# Mutating a helical minibinder against a VOC domain-containing protein

The target was a VOC domain-containing protein, possibly a single domain of it: MKIHEVFAYLCVKDAARAIEFYEKAFGVKEKFRLTEPSGRIGHAELDFGSATIMLSDEYPEYGILGPQGPVPVTIHLHVDDADAAVARAVAAGAKLERPVSDAFYGERGGSIHDPFGHRWLIGHSIEEVTPEEMQRRYDEMMKA

The starting design was a 64-residue minibinder: MSLFDVDIDKMTEEELIKYLQEKFQEVMSGNKDISAEGYQAFIEALVSRIREFRRRRRERREQQ

Structure prediction before any mutation:
Amino acid sequence: MKIHEVFAYLCVKDAARAIEFYEKAFGVKEKFRLTEPSGRIGHAELDFGSATIMLSDEYPEYGILGPQGPVPVTIHLHVDDADAAVARAVAAGAKLERPVSDAFYGERGGSIHDPFGHRWLIGHSIEEVTPEEMQRRYDEMMKA
Amino acid sequence: MSLFDVDIDKMTEEELIKYLQEKFQEVMSGNKDISAEGYQAFIEALVSRIREFRRRRRERREQQ
Repeated sequence: MKIHEVFAYLCVKDAARAIEFYEKAFGVKEKFRLTEPSGRIGHAELDFGSATIMLSDEYPEYGILGPQGPVPVTIHLHVDDADAAVARAVAAGAKLERPVSDAFYGERGGSIHDPFGHRWLIGHSIEEVTPEEMQRRYDEMMKA
Repeated sequence: MSLFDVDIDKMTEEELIKYLQEKFQEVMSGNKDISAEGYQAFIEALVSRIREFRRRRRERREQQ
């Protein structure tokens, strides 16, 4: 079996406002939306560059609900500059969860919660770390 | 006539999106008794048309 594509399909309350937030926070663009006359969004797609993220409004009458508590999925954005990206997201209304910092495996990243209940990890590469050095750093870290 | 019987090879992406928007509104305006399964199948079918459109366009570029 071959998987050709993988897409995240988010559900939120007020998808129209969520799209505005994601455009502002991440600099992404709405590709299109399909709406009822009321403006409730049945399907929308955002252009994240290398991938599409899909989303909809809630449809409780069909059992389609957004976050009701902690969401067990985190969407990881690998970007050019995690400091700038996290700062931009927070300025747009996201809540900082984990401040941007360097990880032993050569990535710099942090995490946020968006106002619609979804969780994002945002990072970039700062260093190519050999398996040997990674093991050494991991062992040192675990001595604590 | 099928809701999805449209020749996507002869459309732009914008035309397809407009067509799908019209079908979405038509179904949602005229049908008060859609089951959860029916709604999900309908959304999946709309998504499938967009994915097939993009797949065919990608194949055309790779062959030329």

Every structure and binding outcome here was computed, and none was measured experimentally.

The site spanned several target strands and their neighboring loops. The binder's first helix lay along target Phe32 to Pro37, while its connecting loop touched target Tyr62. Its second helix ran from the target's Tyr59, Tyr62 and Ile64, past His43, to the charged pair Lys31 and Glu45.

## Gln21Phe and Gln25Arg

In the presence of glutamine 21 to phenylalanine and glutamine 25 to arginine, predicted binding appeared unaffected. On the first helix, Phe21 kept the packing against target Leu34 but gave up hydrogen bonding to target Thr35. Arg25 retained the bond to that threonine's backbone and added one to its side chain. Gains and losses may have cancelled, and the starting design remained the running best.

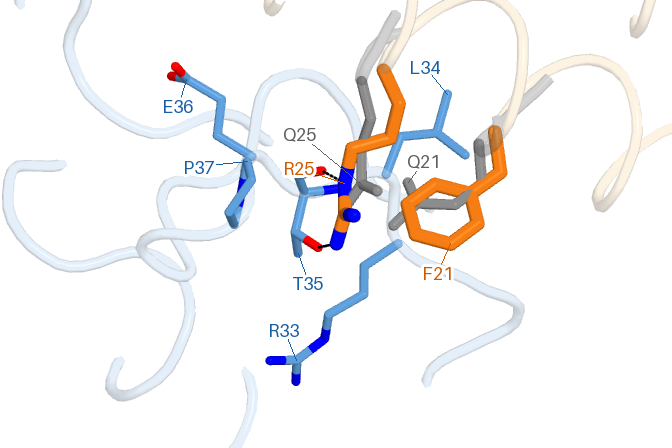
Gln21Phe and Gln25Arg beside target Leu34, Thr35 and Pro37, with old side chains gray, new ones orange and target residues blue. These views use one predicted model apiece and draw its polar contacts as dashes; only those that persist from model to model count as bonds in the text.

## Tyr39Phe and Ile50Val

On a quick pass, tyrosine 39 to phenylalanine with isoleucine 50 to valine seemed neutral for predicted binding. Both trimmed second-helix residues kept their target partners: Tyr59, Tyr62 and Ile64 for the ring, Phe32 for the valine. Binder Ile34 lost touch with target Tyr62, and the pair was not kept.

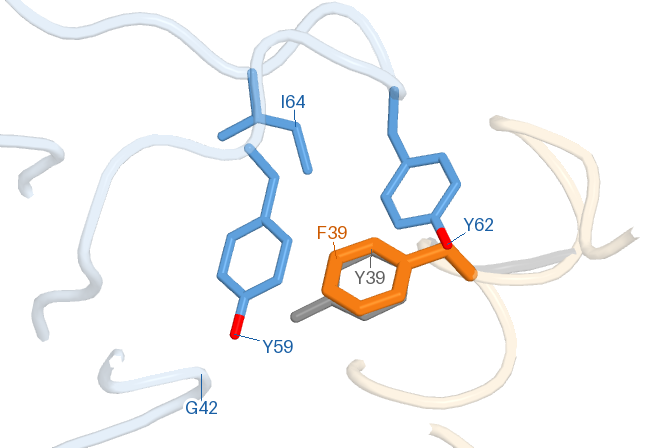
Tyr39Phe beside target Tyr59, Tyr62 and Ile64.

## Arg54Tyr

Following arginine 54 to tyrosine, the binder was predicted to bind more strongly. Late in the second helix, the arginine had formed a salt bridge with target Glu45 but sat near the like charge of target Lys31. Tyrosine instead packed against that lysine, and binder Arg51 reached target Met54. Relief of repulsion may have helped, although Arg51 now approached the same lysine. This variant became the running best.

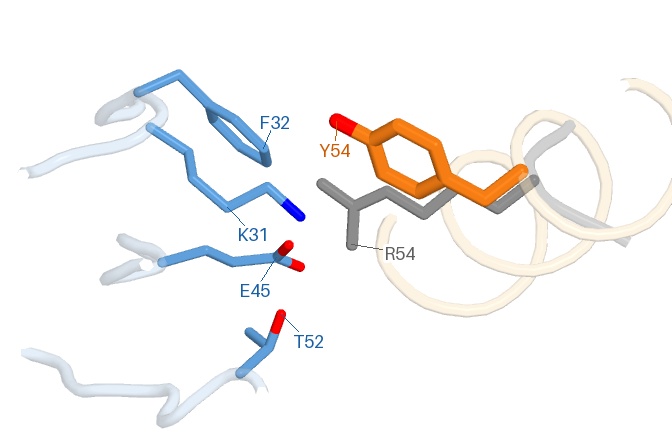
Arg54Tyr beside target Lys31, Phe32 and Glu45.

## Leu20Met and Ile50His

With leucine 20 to methionine and isoleucine 50 to histidine, modelled binding appeared diminished. Both new residues, one on each helix, touched target Phe32, while binder Gln21 traded its hydrogen bonds with target Thr35 for one to the backbone of target Arg33. That shift, or a polar histidine in a hydrophobic patch, could explain the loss. Neither mutation was kept.

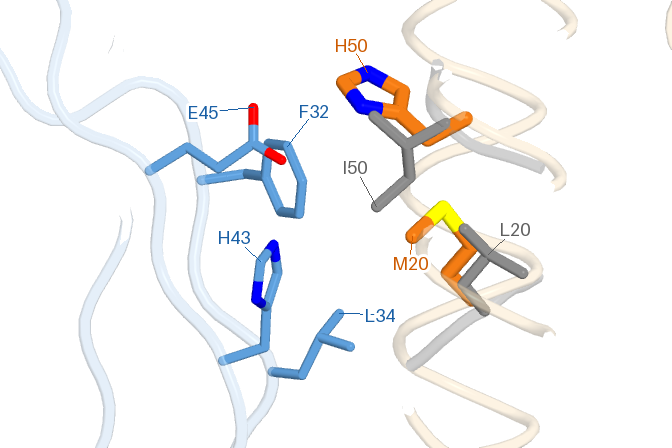
Leu20Met and Ile50His beside target Phe32 and Leu34.

## Arg51Gln

At first look, arginine 51 to glutamine seemed neutral for computed binding. This second-helix position exchanged its salt bridge with target Glu45 for a hydrogen bond, kept target Met54 and lost target Phe7. Removing a positive charge near target Lys31 perhaps offset those costs. Arg51 stayed.

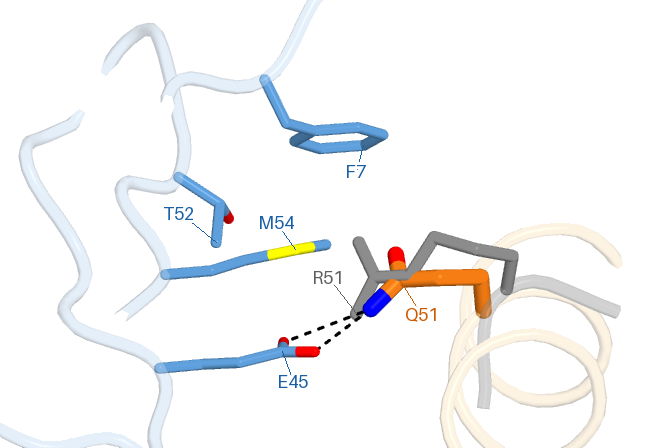
Arg51Gln beside target Phe7, Glu45 and Met54.

## Ile34Pro, Tyr39Leu, Val47Gly and Arg58Leu

Following isoleucine 34 to proline, tyrosine 39 to leucine, valine 47 to glycine and arginine 58 to leucine, predicted binding was weaker. The variant could not be placed reliably and was dropped. Binder Ile34 and Tyr39 had both rested on target Tyr62, and binder Val47 on target His43 and Met54. Lost packing or a helix loosened by glycine are plausible causes.

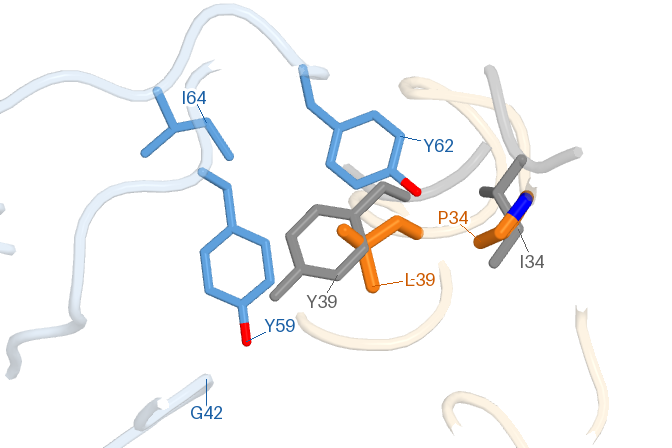
Tyr39Leu and Ile34Pro with target Tyr59, Tyr62 and Ile64.

## Gln21Asn, Phe24Tyr, Tyr39Val and Ile43Val

In the presence of glutamine 21 to asparagine, phenylalanine 24 to tyrosine, tyrosine 39 to valine and isoleucine 43 to valine, predicted binding appeared greatly diminished. The pose was too uncertain to read. Binder Phe24 had nestled among target Leu34, Thr35, Glu36 and Gly42, where a hydroxyl might fit poorly, and the other mutations all shortened side chains facing the target. None was retained.

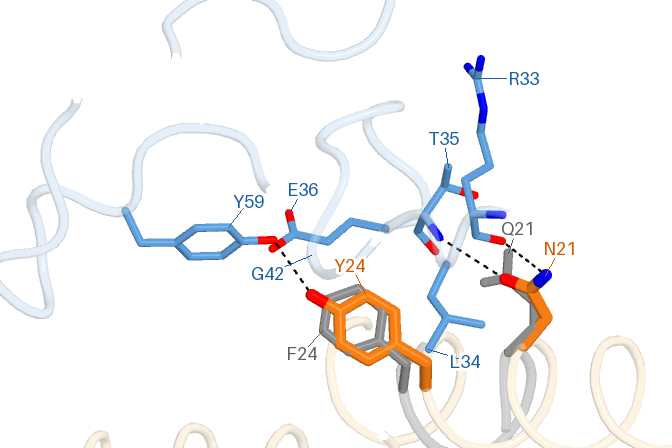
Phe24Tyr and Gln21Asn with target Leu34, Thr35, Glu36 and Gly42.

## Tyr39Phe

Taken alone, tyrosine 39 to phenylalanine seemed neutral for modelled binding. The ring still met target Tyr59, Tyr62 and Ile64, suggesting that the hydroxyl contributed little. The running best kept its tyrosine.

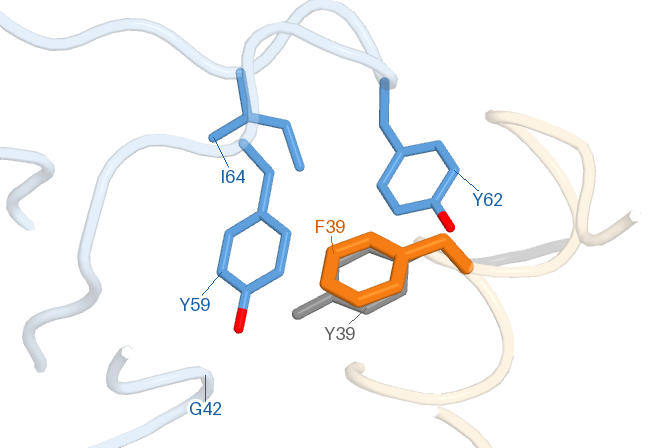
Tyr39Phe beside target Gly42, Tyr59, Tyr62 and Ile64.

## Leu16Phe

Following leucine 16 to phenylalanine, the binder was expected to bind more strongly. Neither residue made lasting contact with the target from this first-helix position. Elsewhere, binder Leu46 gained target Leu34 and binder Val47 left target His43. The contacts gave no clear explanation, though the larger ring may have adjusted packing between the helices. Phe16 was carried forward.

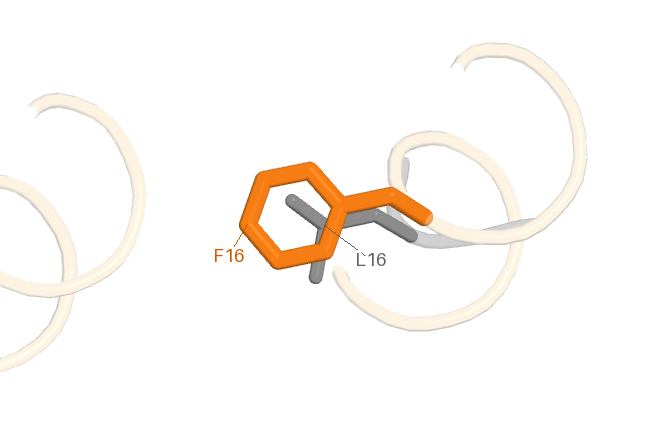
Leu16Phe, with no target residue near enough to draw.

## Ile34Leu and Ser35Thr

On a quick pass, isoleucine 34 to leucine with serine 35 to threonine seemed neutral for predicted binding. In the binder's loop, position 34 still leaned on target Tyr62 and position 35 still grazed it, as one might expect of conservative swaps. The pair was not kept.

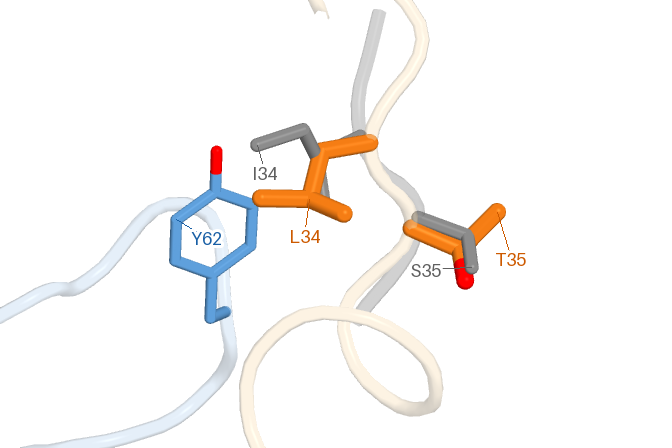
Ile34Leu and Ser35Thr beside target Tyr62.

## Gln21Glu and Phe24Met

Following glutamine 21 to glutamate and phenylalanine 24 to methionine, predicted binding was about as strong as before. Binder Glu21 made hydrogen bonds to target Thr35 that the glutamine lacked at this stage. Binder Met24 covered target Leu34, Glu36 and Gly42 but missed Thr35. A flexible hydrophobic chain could apparently replace the ring in this pairing, but the running best stood.

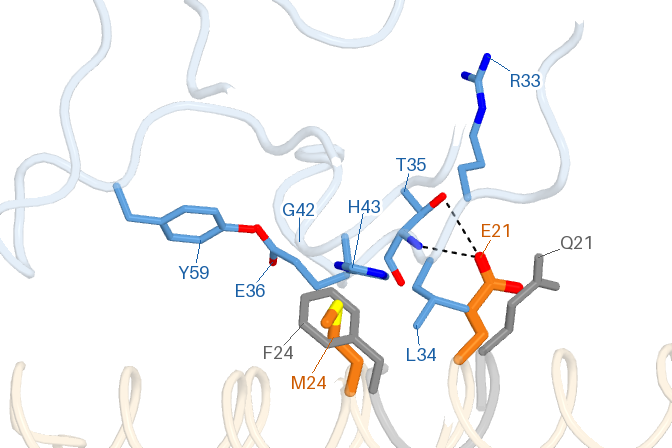
Phe24Met and Gln21Glu beside target Leu34, Thr35, Glu36 and Gly42.

## Gln21Phe, Gln40Tyr, Leu46Trp and Tyr54Glu

With glutamine 21 to phenylalanine, glutamine 40 to tyrosine, leucine 46 to tryptophan and tyrosine 54 to glutamate, computed binding appeared sharply diminished. Binder Glu54 formed a salt bridge with target Lys31, but gave up packing on target Phe32 and faced the like charge of target Glu45, mirroring the earlier arginine's predicament. Binder Tyr40 gained target Ile64, while the bulky Trp46 lost target His43. The glutamate was a reasonable suspect, though never tested alone, and the variant was dropped.

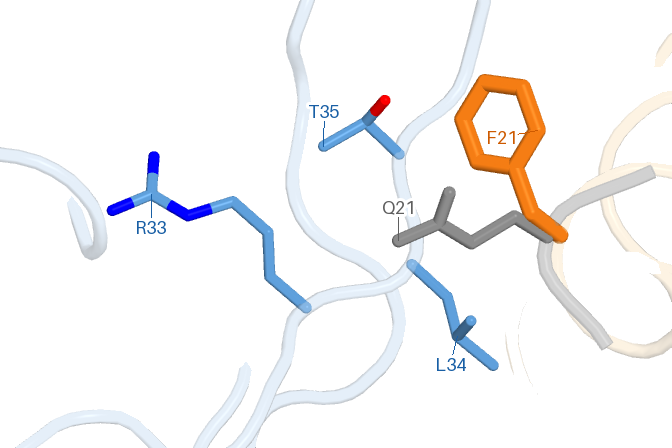
Gln21Phe beside target Arg33, Leu34 and Thr35.

## Ile17Val and Val47Glu

At first look, isoleucine 17 to valine with valine 47 to glutamate seemed to hurt predicted binding badly. On the first helix, Val17 still reached target Phe32. On the second, Glu47 only brushed target Tyr9 and Met54, whereas the valine had packed against the methionine. A carboxylate is costly to strip of water, so it was the likelier culprit. Neither mutation was kept.

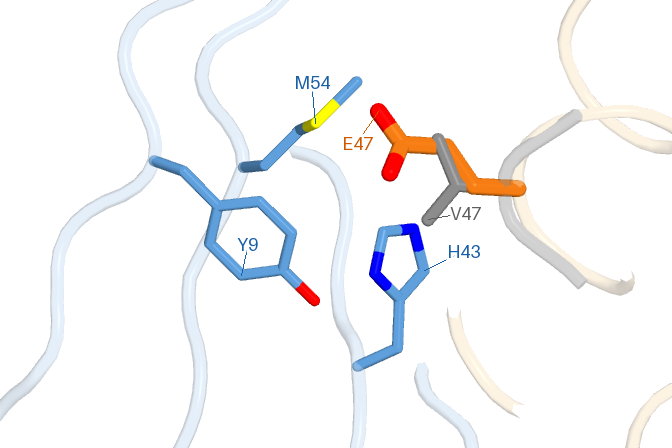
Val47Glu beside target Tyr9, His43 and Met54.

## Phe24Glu, Ala36Arg, Leu46Val and Arg51His

Following phenylalanine 24 to glutamate, alanine 36 to arginine, leucine 46 to valine and arginine 51 to histidine, modelled binding was far weaker. No dependable pose emerged. Charges had replaced nonpolar residues lying against target Leu34 and Tyr62, which probably disrupted packing, but the shorter Val46 or removal of the arginine paired with target Glu45 could also have mattered. The running best was unchanged.

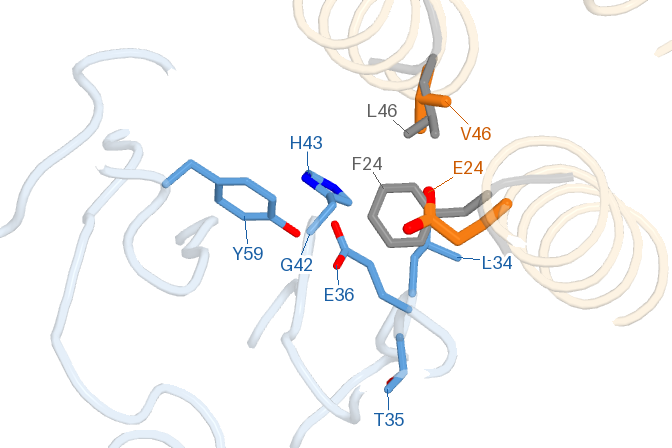
Phe24Glu and Leu46Val with target Leu34, Glu36, Gly42 and His43.

## Lys32Pro, Ser35Thr, Glu44Thr and Arg57Gln

In the presence of lysine 32 to proline, serine 35 to threonine, glutamate 44 to threonine and arginine 57 to glutamine, predicted binding appeared enhanced. Of these loop and second-helix positions, only 35 even grazed the target, at Tyr62, and binder Leu46 lost target Leu34. The contacts therefore did not explain the gain. Proline might have stiffened the loop, but no mutation was isolated, and all four were carried forward.

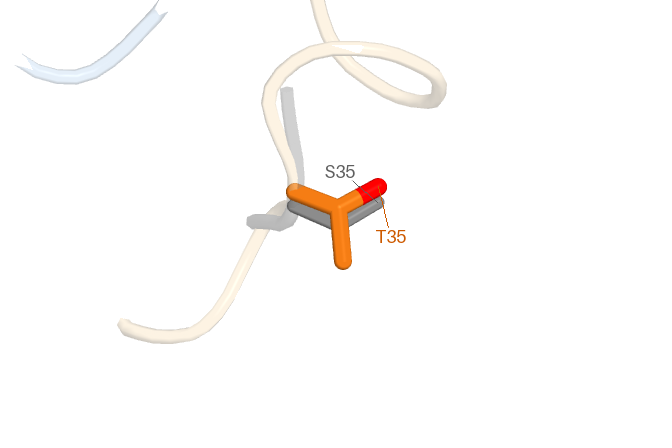
Ser35Thr, with no target residue near enough to draw.

## Ile43Met and Arg49Ile

On a quick pass, isoleucine 43 to methionine with arginine 49 to isoleucine seemed to help computed binding. On the second helix, Met43 added target His43 to its glancing contacts with target Tyr9 and Gly42, while position 49 still had no steady partner. Binder Leu46 regained target Leu34, so the helix may have seated better. Both mutations joined the running best.

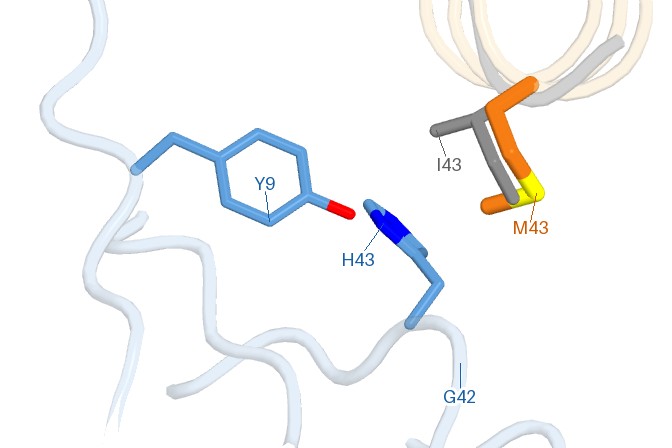
Ile43Met beside target Tyr9, Gly42 and His43.

## Ile17Lys, Gln25Met, Met28Val and Arg58Ile

Following isoleucine 17 to lysine, glutamine 25 to methionine, methionine 28 to valine and arginine 58 to isoleucine, the binder was predicted to bind more weakly. Binder positions 21 and 25 each lost hydrogen bonding to target Thr35, binder Val28 scarcely reached target Glu36, and position 58 lost a salt bridge with target Glu5. New hydrogen bonds, from binder Lys17 to the backbone of target Lys31 and from binder Ser29 to target Glu36, apparently could not compensate. The variant was dropped.

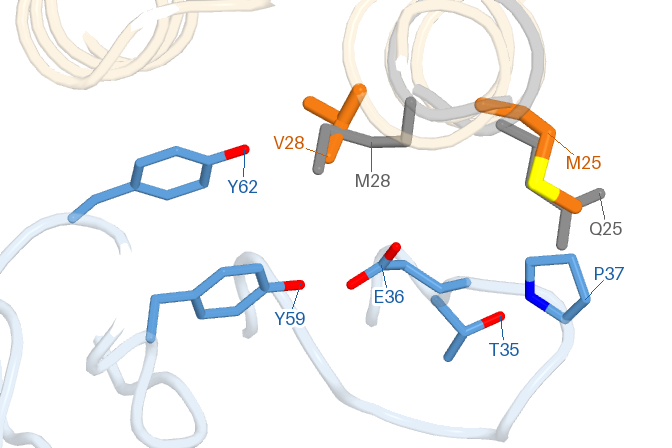
Gln25Met and Met28Val beside target Thr35, Glu36 and Pro37.

## Phe24Trp and Tyr39Phe

With phenylalanine 24 to tryptophan and tyrosine 39 to phenylalanine, predicted binding appeared diminished. Both rings kept their partners, but binder Gln25 slipped off target Pro37. Since Phe39 alone had been neutral in an earlier background, crowding by tryptophan was the more likely cause. Neither was kept.

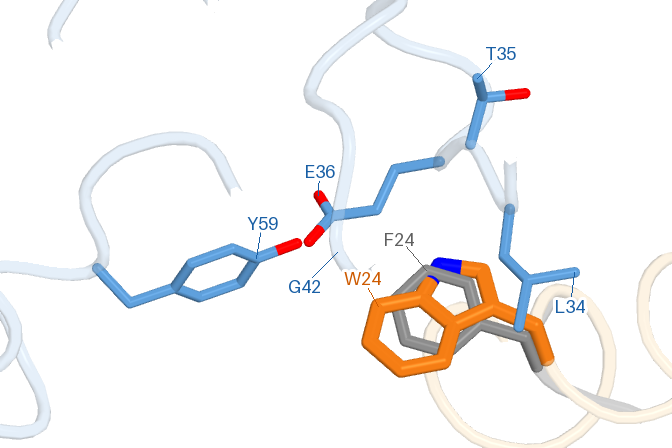
Phe24Trp beside target Leu34, Thr35, Glu36 and Gly42.

## The final design and what the target wants

The best design overall was the variant that introduced Met43 and Ile49: MSLFDVDIDKMTEEEFIKYLQEKFQEVMSGNPDITAEGYQAFMTALVSIIREFYRRQRERREQQ

It also carried Phe16, Pro32, Thr35, Thr44, Tyr54 and Gln57. Its interface was confidently modelled, and its predicted binding was far better than the starting design's.

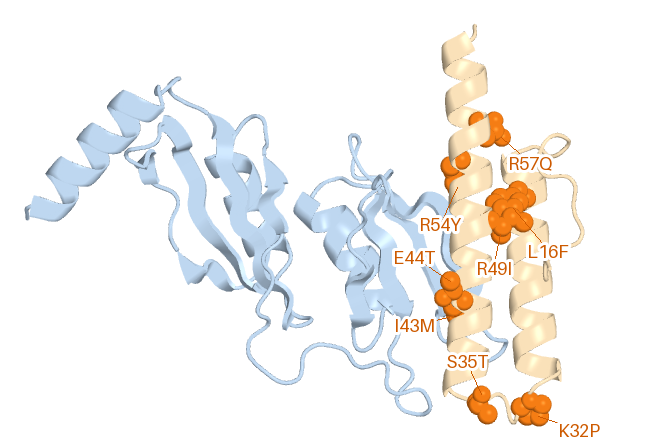
The final complex, with the target pale blue, the binder pale orange and side chains that differ from the start as orange spheres.

The predictions favored hydrophobic side chains at binder positions 17, 20, 46 and 50 over target Phe32 and Leu34, with phenylalanine at 24 alongside. Methionine was tolerated at 24 in one pairing. They also favored hydrogen bonding to target Thr35 from position 21 or 25, and an aromatic ring at 39 against the target's tyrosine loop, supported by nonpolar residues at 34 and 36. Farther along, they favored valine at 47 on target Met54, arginine or glutamine at 51 toward target Glu45, and uncharged tyrosine at 54 beside target Lys31. Several predicted gains came from mutations with little direct contact, so positions behind the interface also deserved attention.

The predictions argued against charge at binder positions 24, 47 and 54, larger rings at 24, aliphatic residues at 39 and histidine at 50, although most of those warnings came from variants with several mutations at once.